Designing a minibinder for a Sutterella FMN reductase-like protein

The target is an NADPH-dependent FMN reductase-like domain-containing protein from Sutterella.

Target sequence: MKILLINGSPREGNTARVLEALAARLGGHDVETLRLGELGIRGCIGCLRCQQDVEHFVCHQTGDDANAVLAKIVAADVVLMATPLYGHCFTAQMKCLDDRMSALMKWVGGEHPHVVSALKDKPMGLAVTCGGPSAGNADLLLALFDKTAEGRQARVFGKYVFEFCPGDPAGFTPDEALLARMAADVAALG

Starting binder sequence: SDTDYTGLSDEELIKAFDAVMDAYFDGDIDRDEFVRNLRNLKKAMADSEKDKVKQILLFIDELLK

Modelled complex:
């Protein structure tokens, strides 16, 4: 399987450690990790040009890395979005990408009206790193992910929270049982 | 617009949404009128149990940026 791991962190921190450890458990698959902190993806500008264009799943705001990443998302067999918890939510970097994904849905009117999604039935998962407990911190992001996945017609295969991450990622050993569950859940998609 | 979609059936709401999309992207209504119509459709669709209407509601949220 082609597995796309998207790291929304602006720095090389705890989220990178999680994804390195997960990738080591996914031997025999084609695993690619994208670091959004190394890319330039601007926020959506609400222009709706992608909705005028019903034939192509591309954003019409050009000159940045968004369409290259959107193409990789569409081409992947499995997508895992991974983020530290910033303001109870995605990082700004991940939210910029998330908003540009509106280009992946179209309205088809006429005799059989419906929403078309390039992500229909695509397995998508969420991994969150946070300094405290999941309860009261990650809850809103977990709910946001479910709602946006429903609108994208995607399949949520799992949501995973790495609690009590240390301030210094050099000392971080991600929970082995959680990593094993993530790897097993991904393997079950194949 | 002040268009009121209250009382329309699910099928009538789907047709109304399609017409609003056509009107905007054909240039017949401006952005402000488009947004007003989408908000009124969203209100009328809010309690629908039909999966297609629920999908349209989520899609309207993508349009209302």
């Amino acid at each position: 399987m082609k597995i796309l791991l998207i790291n929304g962190s602006p720095r090389e921190g705890n989220t990178a450690r999680v994804l390195e450890a997960l990738a080591a458990r996914l031997g025999g698959h084609d695993v690619e990790t994208l670091r959004l902190g190394e890319l330039g993806i601007r926020g959506c500008i609400g222009c709706l040009r992608c909705q005028q264009d019903v034939e192509h799943f591309v954003c019409h705001q050009t000159g940045d890395d968004a369409n290259a990443v959107l193409a990789k998302i569409v081409a992947a067999d499995v997508v895992l979005m991974a983020t530290p918890l910033y303001g109870h939510c995605f990082t700004a970097q991940m939210k910029c990408l998330d908003d540009r994904m509106s280009a992946l849905m179209k309205w088809v009117g006429g005799e059989h009206p419906h929403v078309v999604s390039a992500l229909k039935d695509k397995p998508m998962g969420l991994a969150v790193t946070c300094g405290g407990p999941s309860a009261g911190n990650a809850d809103l992001l977990l709910a946001l992910f479910d709602k946006t996945a429903e609108g994208r017609q995607a399949r949520v295969f799992g949501k995973y929270v790495f609690e009590f991450c240390p301030g210094d990622p050099a000392g971080f050993t991600p929970d082995e049982a959680l990593l094993a569950r993530m790897a097993a859940d991904v393997a079950a998609l194949g | 617009s002040d268009t009121d979609y209250t009382g329309l059936s699910d099928e009538e709401l789907i047709k109304a949404f399609d017409a609003v999309m056509d009107a905007y992207f054909d240039g017949d209504i401006d952005r402000d009128e488009f947004v007003r119509n989408l908000r009124n459709l969203k209100k009328a669709m809010a309690d629908s149990e039909k999966d297609k209407v629920k999908q349209i509601l989520l899609f309207i949220d993508e349009l209302l940026k």

All structures and binding changes described here are computational predictions, not experimental observations.

Variant 1. In the binder's third helix, Gln55 hydrogen-bonds to the target's Gln153 and Glu150 backbone, while Phe59 rests against target Gln51, Met105, Lys106, Trp107 and Val115. What does Gln55Arg + Phe59Glu do?

Result: Predicted binding is greatly reduced, and the starting design remains the running best. The binder cannot be placed reliably. Putting a charge against a largely nonpolar patch is probably costly, although Arg55 may share the blame.

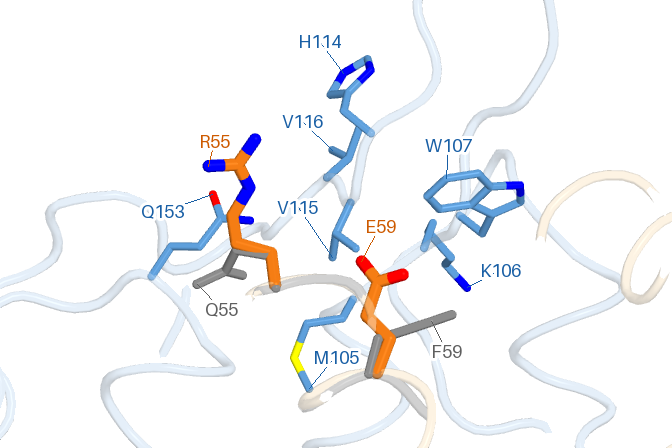
Gln55Arg + Phe59Glu laid onto the earlier pose near target Met105, Trp107 and Gln153, with old side chains gray, new ones orange and target residues blue. Each close-up shows one of several predicted models, with close polar atoms joined by dashes; only those that persist from model to model count as bonds in the text.

Variant 2. Ile14, in the binder's first helix, touches target Pro113. How does Ile14Phe fare?

Result: It is inferior by the score. Phe14 still meets Pro113, but binder Asp18 and Lys65 lose their hydrogen bonds to the backbones of target Gly110 and Asp99, respectively. The larger ring may nudge the binder out of position.

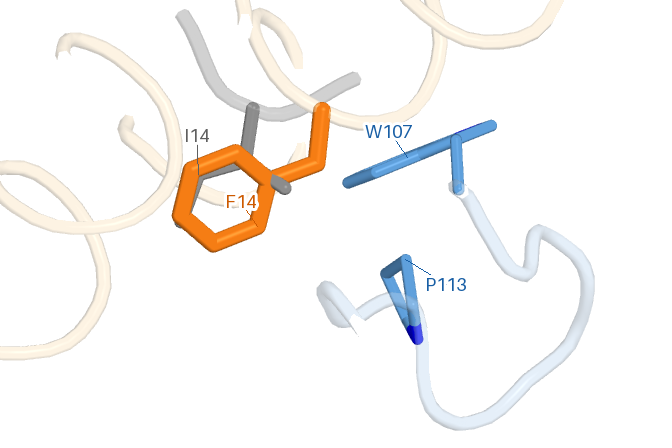
Ile14Phe beside target Trp107 and Pro113.

Variant 3. Binder Phe59 covers the target strand around Met105 and Trp107, and Leu63, a helical turn later, touches target Gln51. What follows from Phe59Gln + Leu63Arg?

Result: The modelled interface deteriorates sharply, leaving no dependable binding arrangement. Both mutations trade a greasy side chain for a polar one, which plausibly removes packing, but their effects cannot be separated.

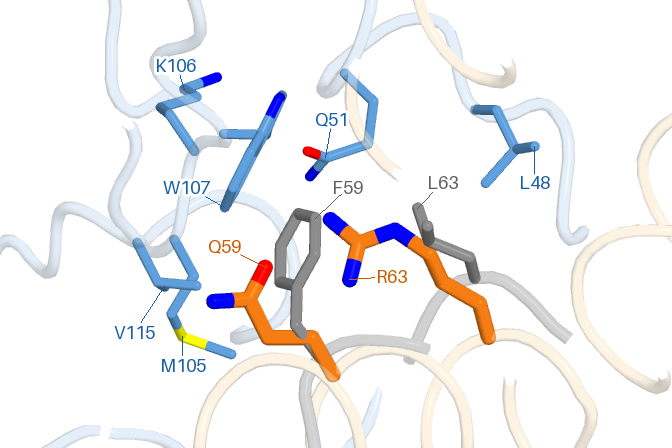
Phe59Gln + Leu63Arg laid onto the earlier pose near target Leu48, Gln51, Met105 and Trp107.

Variant 4. Glu62, in the binder's third helix, hydrogen-bonds to target Ser102 and lies against Met105. What is the effect of Glu62Met?

Result: Predicted binding is improved, and this becomes the running best. Met62 nestles against both residues without the hydrogen bond. Binder Lys65 gains contact with target Gly46 and loses its bond to the Asp99 backbone. In this setting, nonpolar packing may more than repay the lost polar contacts.

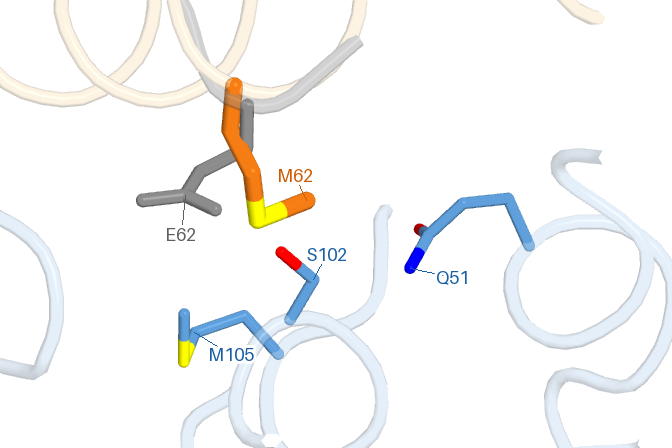
Glu62Met with target Gln51, Ser102 and Met105.

Variant 5. Tyr24, in the binder's first helix, only grazes target Leu48. What happens when Tyr24Phe removes its hydroxyl?

Result: The mutation is predicted to be harmful. Phe24 lies against target Leu48 and Gln52, and its backbone hydrogen-bonds to Gln52. Further along the helix, however, binder Ile14 leaves target Pro113, and Asp18 loses target Gly109 and Gly110. The helix seems to gain at one end at the other's expense.

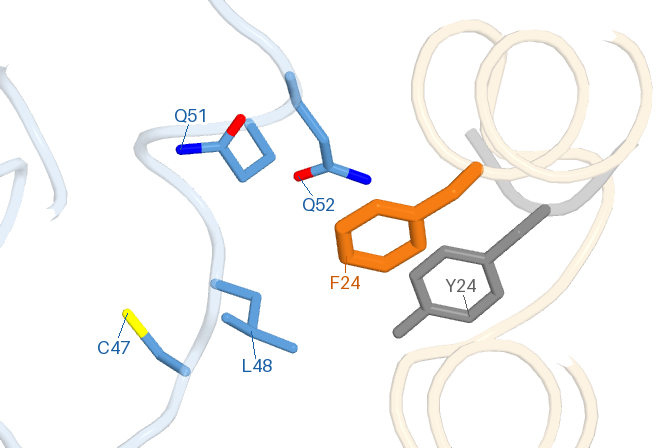
Tyr24Phe near target Cys47, Leu48, Gln51 and Gln52.

Variant 6. Binder Tyr24 is still in place, just brushing target Leu48. How does the aliphatic replacement Tyr24Leu compare?

Result: Predicted binding is reduced. The backbone of Leu24 bonds to target Gln52, and the same Ile14 and Asp18 contacts disappear. Both replacements lack the hydroxyl, suggesting that it matters, though the tyrosine's faint contact does not show why.

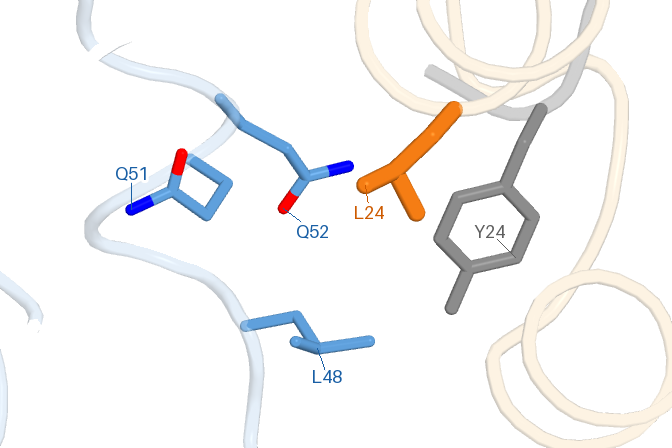
Tyr24Leu near target Leu48, Gln51 and Gln52.

Variant 7. The ring of binder Phe59 reaches target Gln51, Met105, Lys106, Trp107 and Val115. What does Phe59Ala do on its own?

Result: Predicted binding is drastically reduced, and the model finds no trustworthy placement. This single mutation isolates the ring's importance. A methyl group presumably cannot fill the space, making Phe59 a likely anchor.

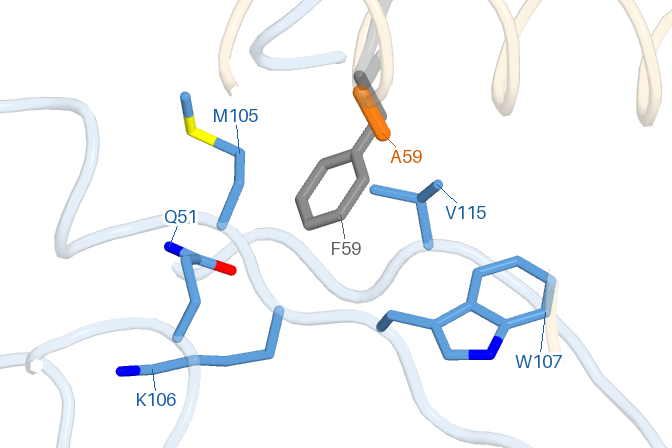
Phe59Ala laid onto the earlier pose against target Gln51, Met105, Lys106, Trp107 and Val115.

Variant 8. In the binder's first helix, Asp18 hydrogen-bonds to target Trp107 and the Gly110 backbone and touches Gly109. Binder Phe25 lies against target Leu48, Gln51 and Gln52. What comes of Asp18Asn + Phe25Tyr?

Result: The pair is inferior by the score. Asn18 keeps only the Trp107 bond, and Tyr25 shifts to target Gln52, Asp53 and Val54. Binder Tyr24 gains backbone partners in target Cys47 and Leu48, but Ile14, Arg31 and Gln55 each lose a contact. Either mutation could drive this rearrangement.

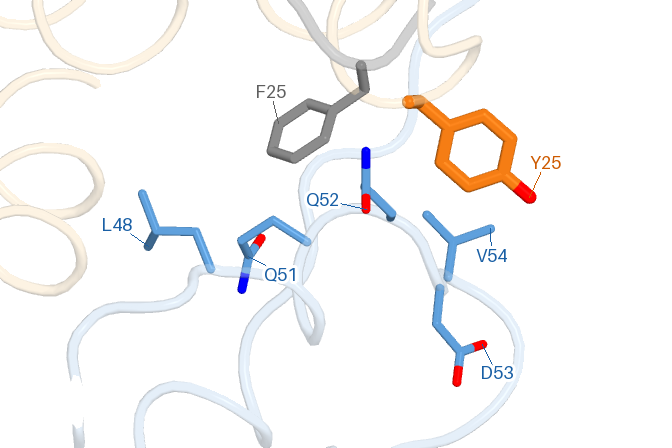
Phe25Tyr among target Leu48, Gln51, Gln52, Asp53 and Val54.

Variant 9. Binder Tyr24 skims target Leu48, and binder Gln55 hydrogen-bonds to target Gln153 and the Glu150 backbone. How does Tyr24Asn + Gln55Leu fare?

Result: It is predicted to be very harmful, with no credible complex emerging. Leucine cannot make glutamine's side-chain hydrogen bonds, and asparagine lacks tyrosine's reach. Either loss, or both, could be responsible.

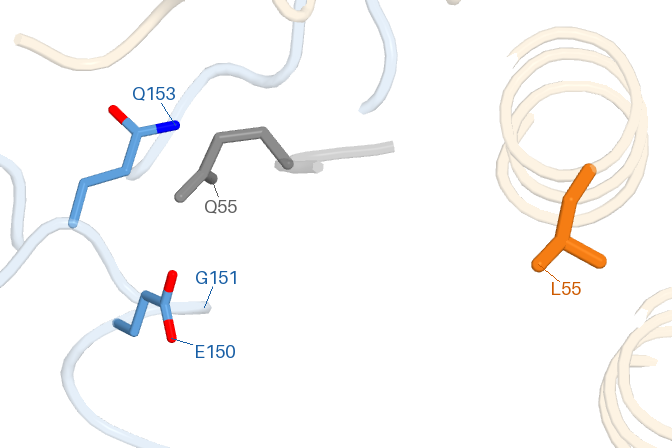
Gln55Leu laid onto the earlier pose beside target Glu150, Gly151 and Gln153.

Variant 10. Arg31, in the binder's second helix, hydrogen-bonds to the target's Gly46 backbone and leans on Leu48. Binder Leu63 touches target Gln51. What does Arg31Ala + Leu63Phe do?

Result: The modelled interface deteriorates greatly. Ala31 scarcely reaches target Cys47 and Leu48, while Phe63 contacts Leu48 and Gln51. Binder Tyr24 gains contacts, but Ile14 and Asp18 lose packing. Losing arginine's hold on the target loop may be the cost, although the bulkier Phe63 could also displace the binder.

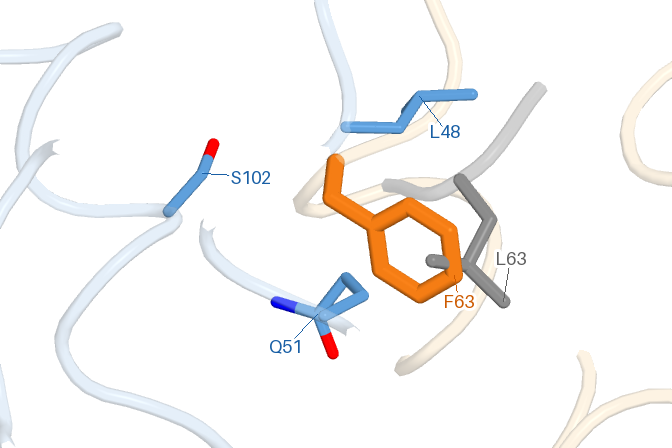
Leu63Phe with target Leu48, Gln51 and Ser102.

Variant 11. Binder Ile14 touches target Pro113, and Leu58, in the third helix, sits against the target helix at Lys147, Glu150 and Gly151. What is the effect of Ile14Glu + Leu58Arg?

Result: Predicted binding is reduced. Glu14 finds no lasting partner, and Arg58 touches only Glu150, without a salt bridge despite their opposite charges. Binder Asp18 also loses contacts, while Tyr24 gains some. The new charges appear to give up packing for little return.

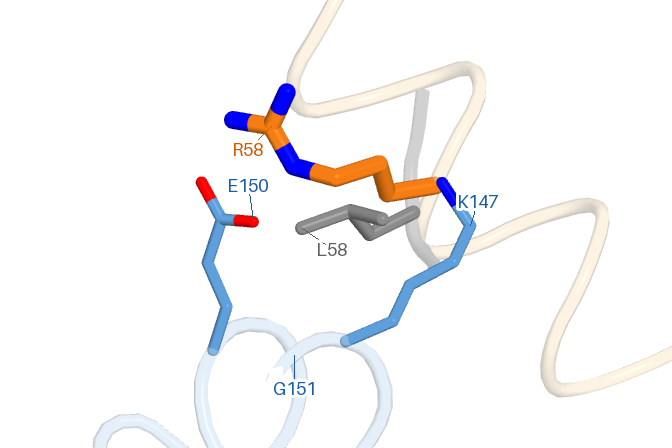
Leu58Arg beside target Lys147, Glu150 and Gly151.

Variant 12. Binder Ile56 and Phe59 both press on target Trp107, with Phe59 also covering Met105 and Val115. What follows from Ile56Glu + Phe59Lys?

Result: The variant is far inferior by the score, and its position on the target is uncertain. Charged groups would have to shed water to occupy this largely nonpolar surface, probably a poor trade, though losing the Phe59 ring could be enough alone.

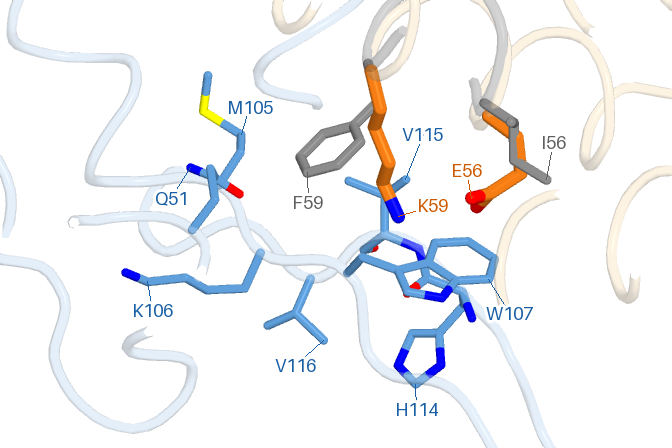
Ile56Glu + Phe59Lys laid onto the earlier pose near target Met105, Trp107 and Val115.

Variant 13. Phe17, in the binder's first helix, contacts target Trp107, as does binder Phe59. What happens with Phe17Trp + Phe59Met, which keeps both positions hydrophobic?

Result: Predicted binding is sharply reduced, and no reliable fit is found. Flexible methionine may substitute poorly for a flat ring, or the larger Trp17 may crowd the site. Hydrophobicity alone appears insufficient.

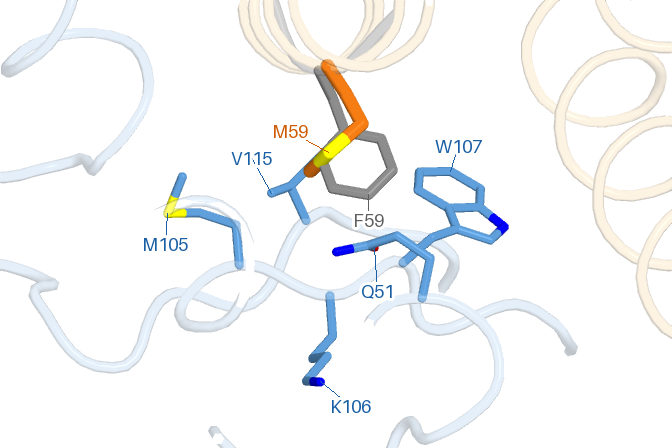
Phe59Met laid onto the earlier pose near target Gln51, Met105, Trp107 and Val115.

Variant 14. Binder Phe59 lies on the target's Met105 to Trp107 strand and, like binder Leu63, touches target Gln51. How does Phe59Tyr + Leu63Glu compare?

Result: The modelled interface deteriorates severely, with no convincing placement. The ring survives, but its added hydroxyl may lack room or a partner. Glu63 also puts charge where leucine packed, so tyrosine cannot be judged separately.

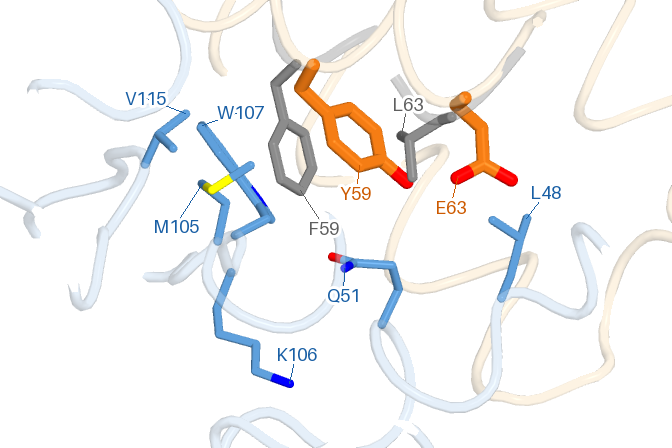
Phe59Tyr + Leu63Glu laid onto the earlier pose near target Leu48, Gln51, Met105 and Trp107.

Variant 15. Binder Asp18 hydrogen-bonds to target Trp107 and the Gly110 backbone, and binder Met62 rests on target Ser102 and Met105. What does Asp18Phe + Met62Glu do?

Result: The pair is predicted to be strongly harmful, and the binder has no well-defined position. Glu62 was compatible with the starting complex, so suspicion falls mainly on Phe18, which is bulky and cannot make aspartate's hydrogen bonds.

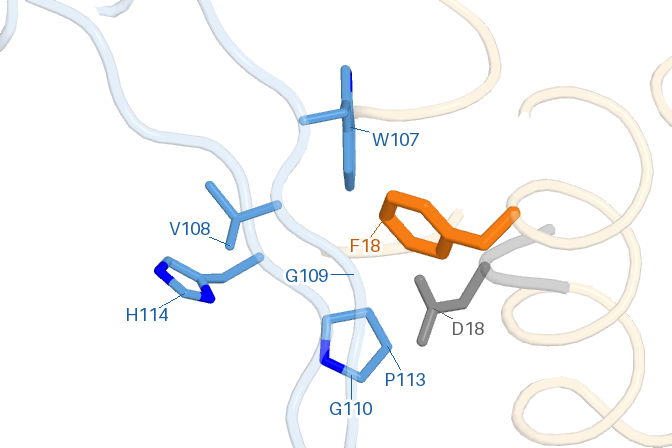
Asp18Phe beside target Trp107, Gly109, Gly110 and Pro113.

Variant 16. Ser1, at the binder's N-terminus, makes no persistent target contact. Lys52, in its third helix, hydrogen-bonds to the target's Pro113 backbone. What comes of Ser1Gly + Lys52Leu?

Result: The modelled interface improves, and both mutations join Met62 in the running best. Gly1 stays clear of the target, while Leu52 sits against Pro113, and binder Phe59 loses touch with target Gln51. Leucine meeting the nonpolar proline ring is the likelier source of the gain, though it is not tested alone.

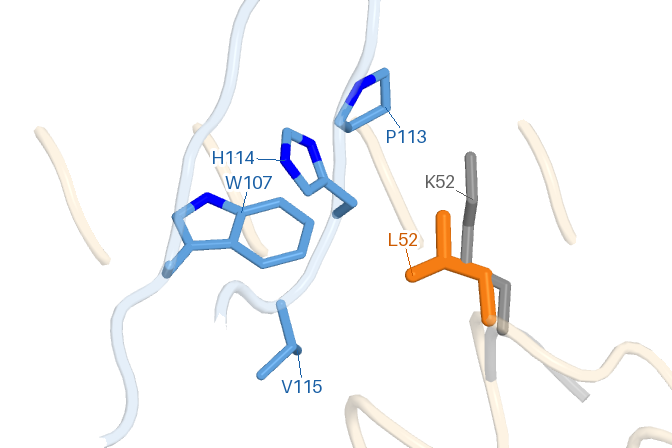
Lys52Leu with target Trp107, Pro113, His114 and Val115.

Variant 17. Binder Phe25 lies against target Leu48, Gln51 and Gln52, and binder Met62 against target Ser102 and Met105. What is the effect of Phe25Arg + Met62Glu?

Result: The variant is superior by the score and becomes the running best. Arg25 hydrogen-bonds to the backbones of target Gln51 and Trp107 and lies along Val54 and Trp107. Glu62 hydrogen-bonds to target Ser102 and forms a salt bridge with Arg152. Binder Tyr24 bonds to the target's Cys47 and Leu48 backbones, while Ile14 and Asp18 lose their contacts with the loop from Gly109 to Pro113.

Since methionine outperforms glutamate in variant 4, the preference at position 62 may depend on context. Arg25 could seat the binder so that Glu62 reaches Arg152, or it could simply outweigh a cost of the reversion.

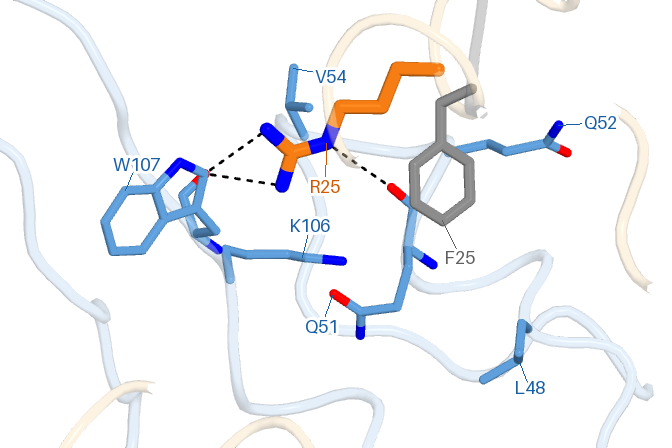
Phe25Arg with target Gln51, Val54 and Trp107.

Variant 17 is the overall best, with a confidently modelled interface and predicted binding greatly improved over the start. It carries Ser1Gly + Phe25Arg + Lys52Leu, with position 62 back to glutamate.

Final binder sequence: GDTDYTGLSDEELIKAFDAVMDAYRDGDIDRDEFVRNLRNLKKAMADSEKDLVKQILLFIDELLK

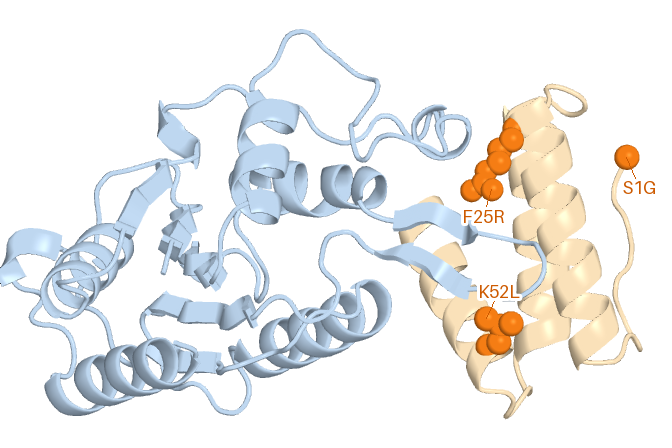
The final complex, with the target pale blue, the binder pale orange and side chains that differ from the start as orange spheres.

The predictions favor a hydrophobic core around the target's Met105, Trp107 and Val115. Binder Phe59 is its best-supported anchor, while Phe17, Met21, Leu52 and Ile56 surround Trp107. Further nonpolar contact comes from binder Leu52 on target Pro113, Phe34 and Leu63 on target Leu48, and Leu58 on the target helix at Lys147 to Gly151.

Around that core, the predictions favor polar side chains with definite partners. Binder Asp18 bonds to target Trp107, while Tyr24, Arg25, Arg31 and Gln55 reach the target's backbone, Gln55 now at Val115. Position 62 suits methionine against target Met105 or, alongside Arg25, glutamate paired with target Ser102 and Arg152. Binder Lys65 adds hydrogen bonds to target Asp99 and Ser102.

The predictions disfavor replacing binder Phe59, swapping Tyr24 for a purely nonpolar residue, or enlarging Ile14 to phenylalanine. With less certainty, because the mutations come in pairs, they also argue against charges at binder positions 14, 56, 58 and 63, and against removing the hydrogen-bonding groups at 18, 31 and 55.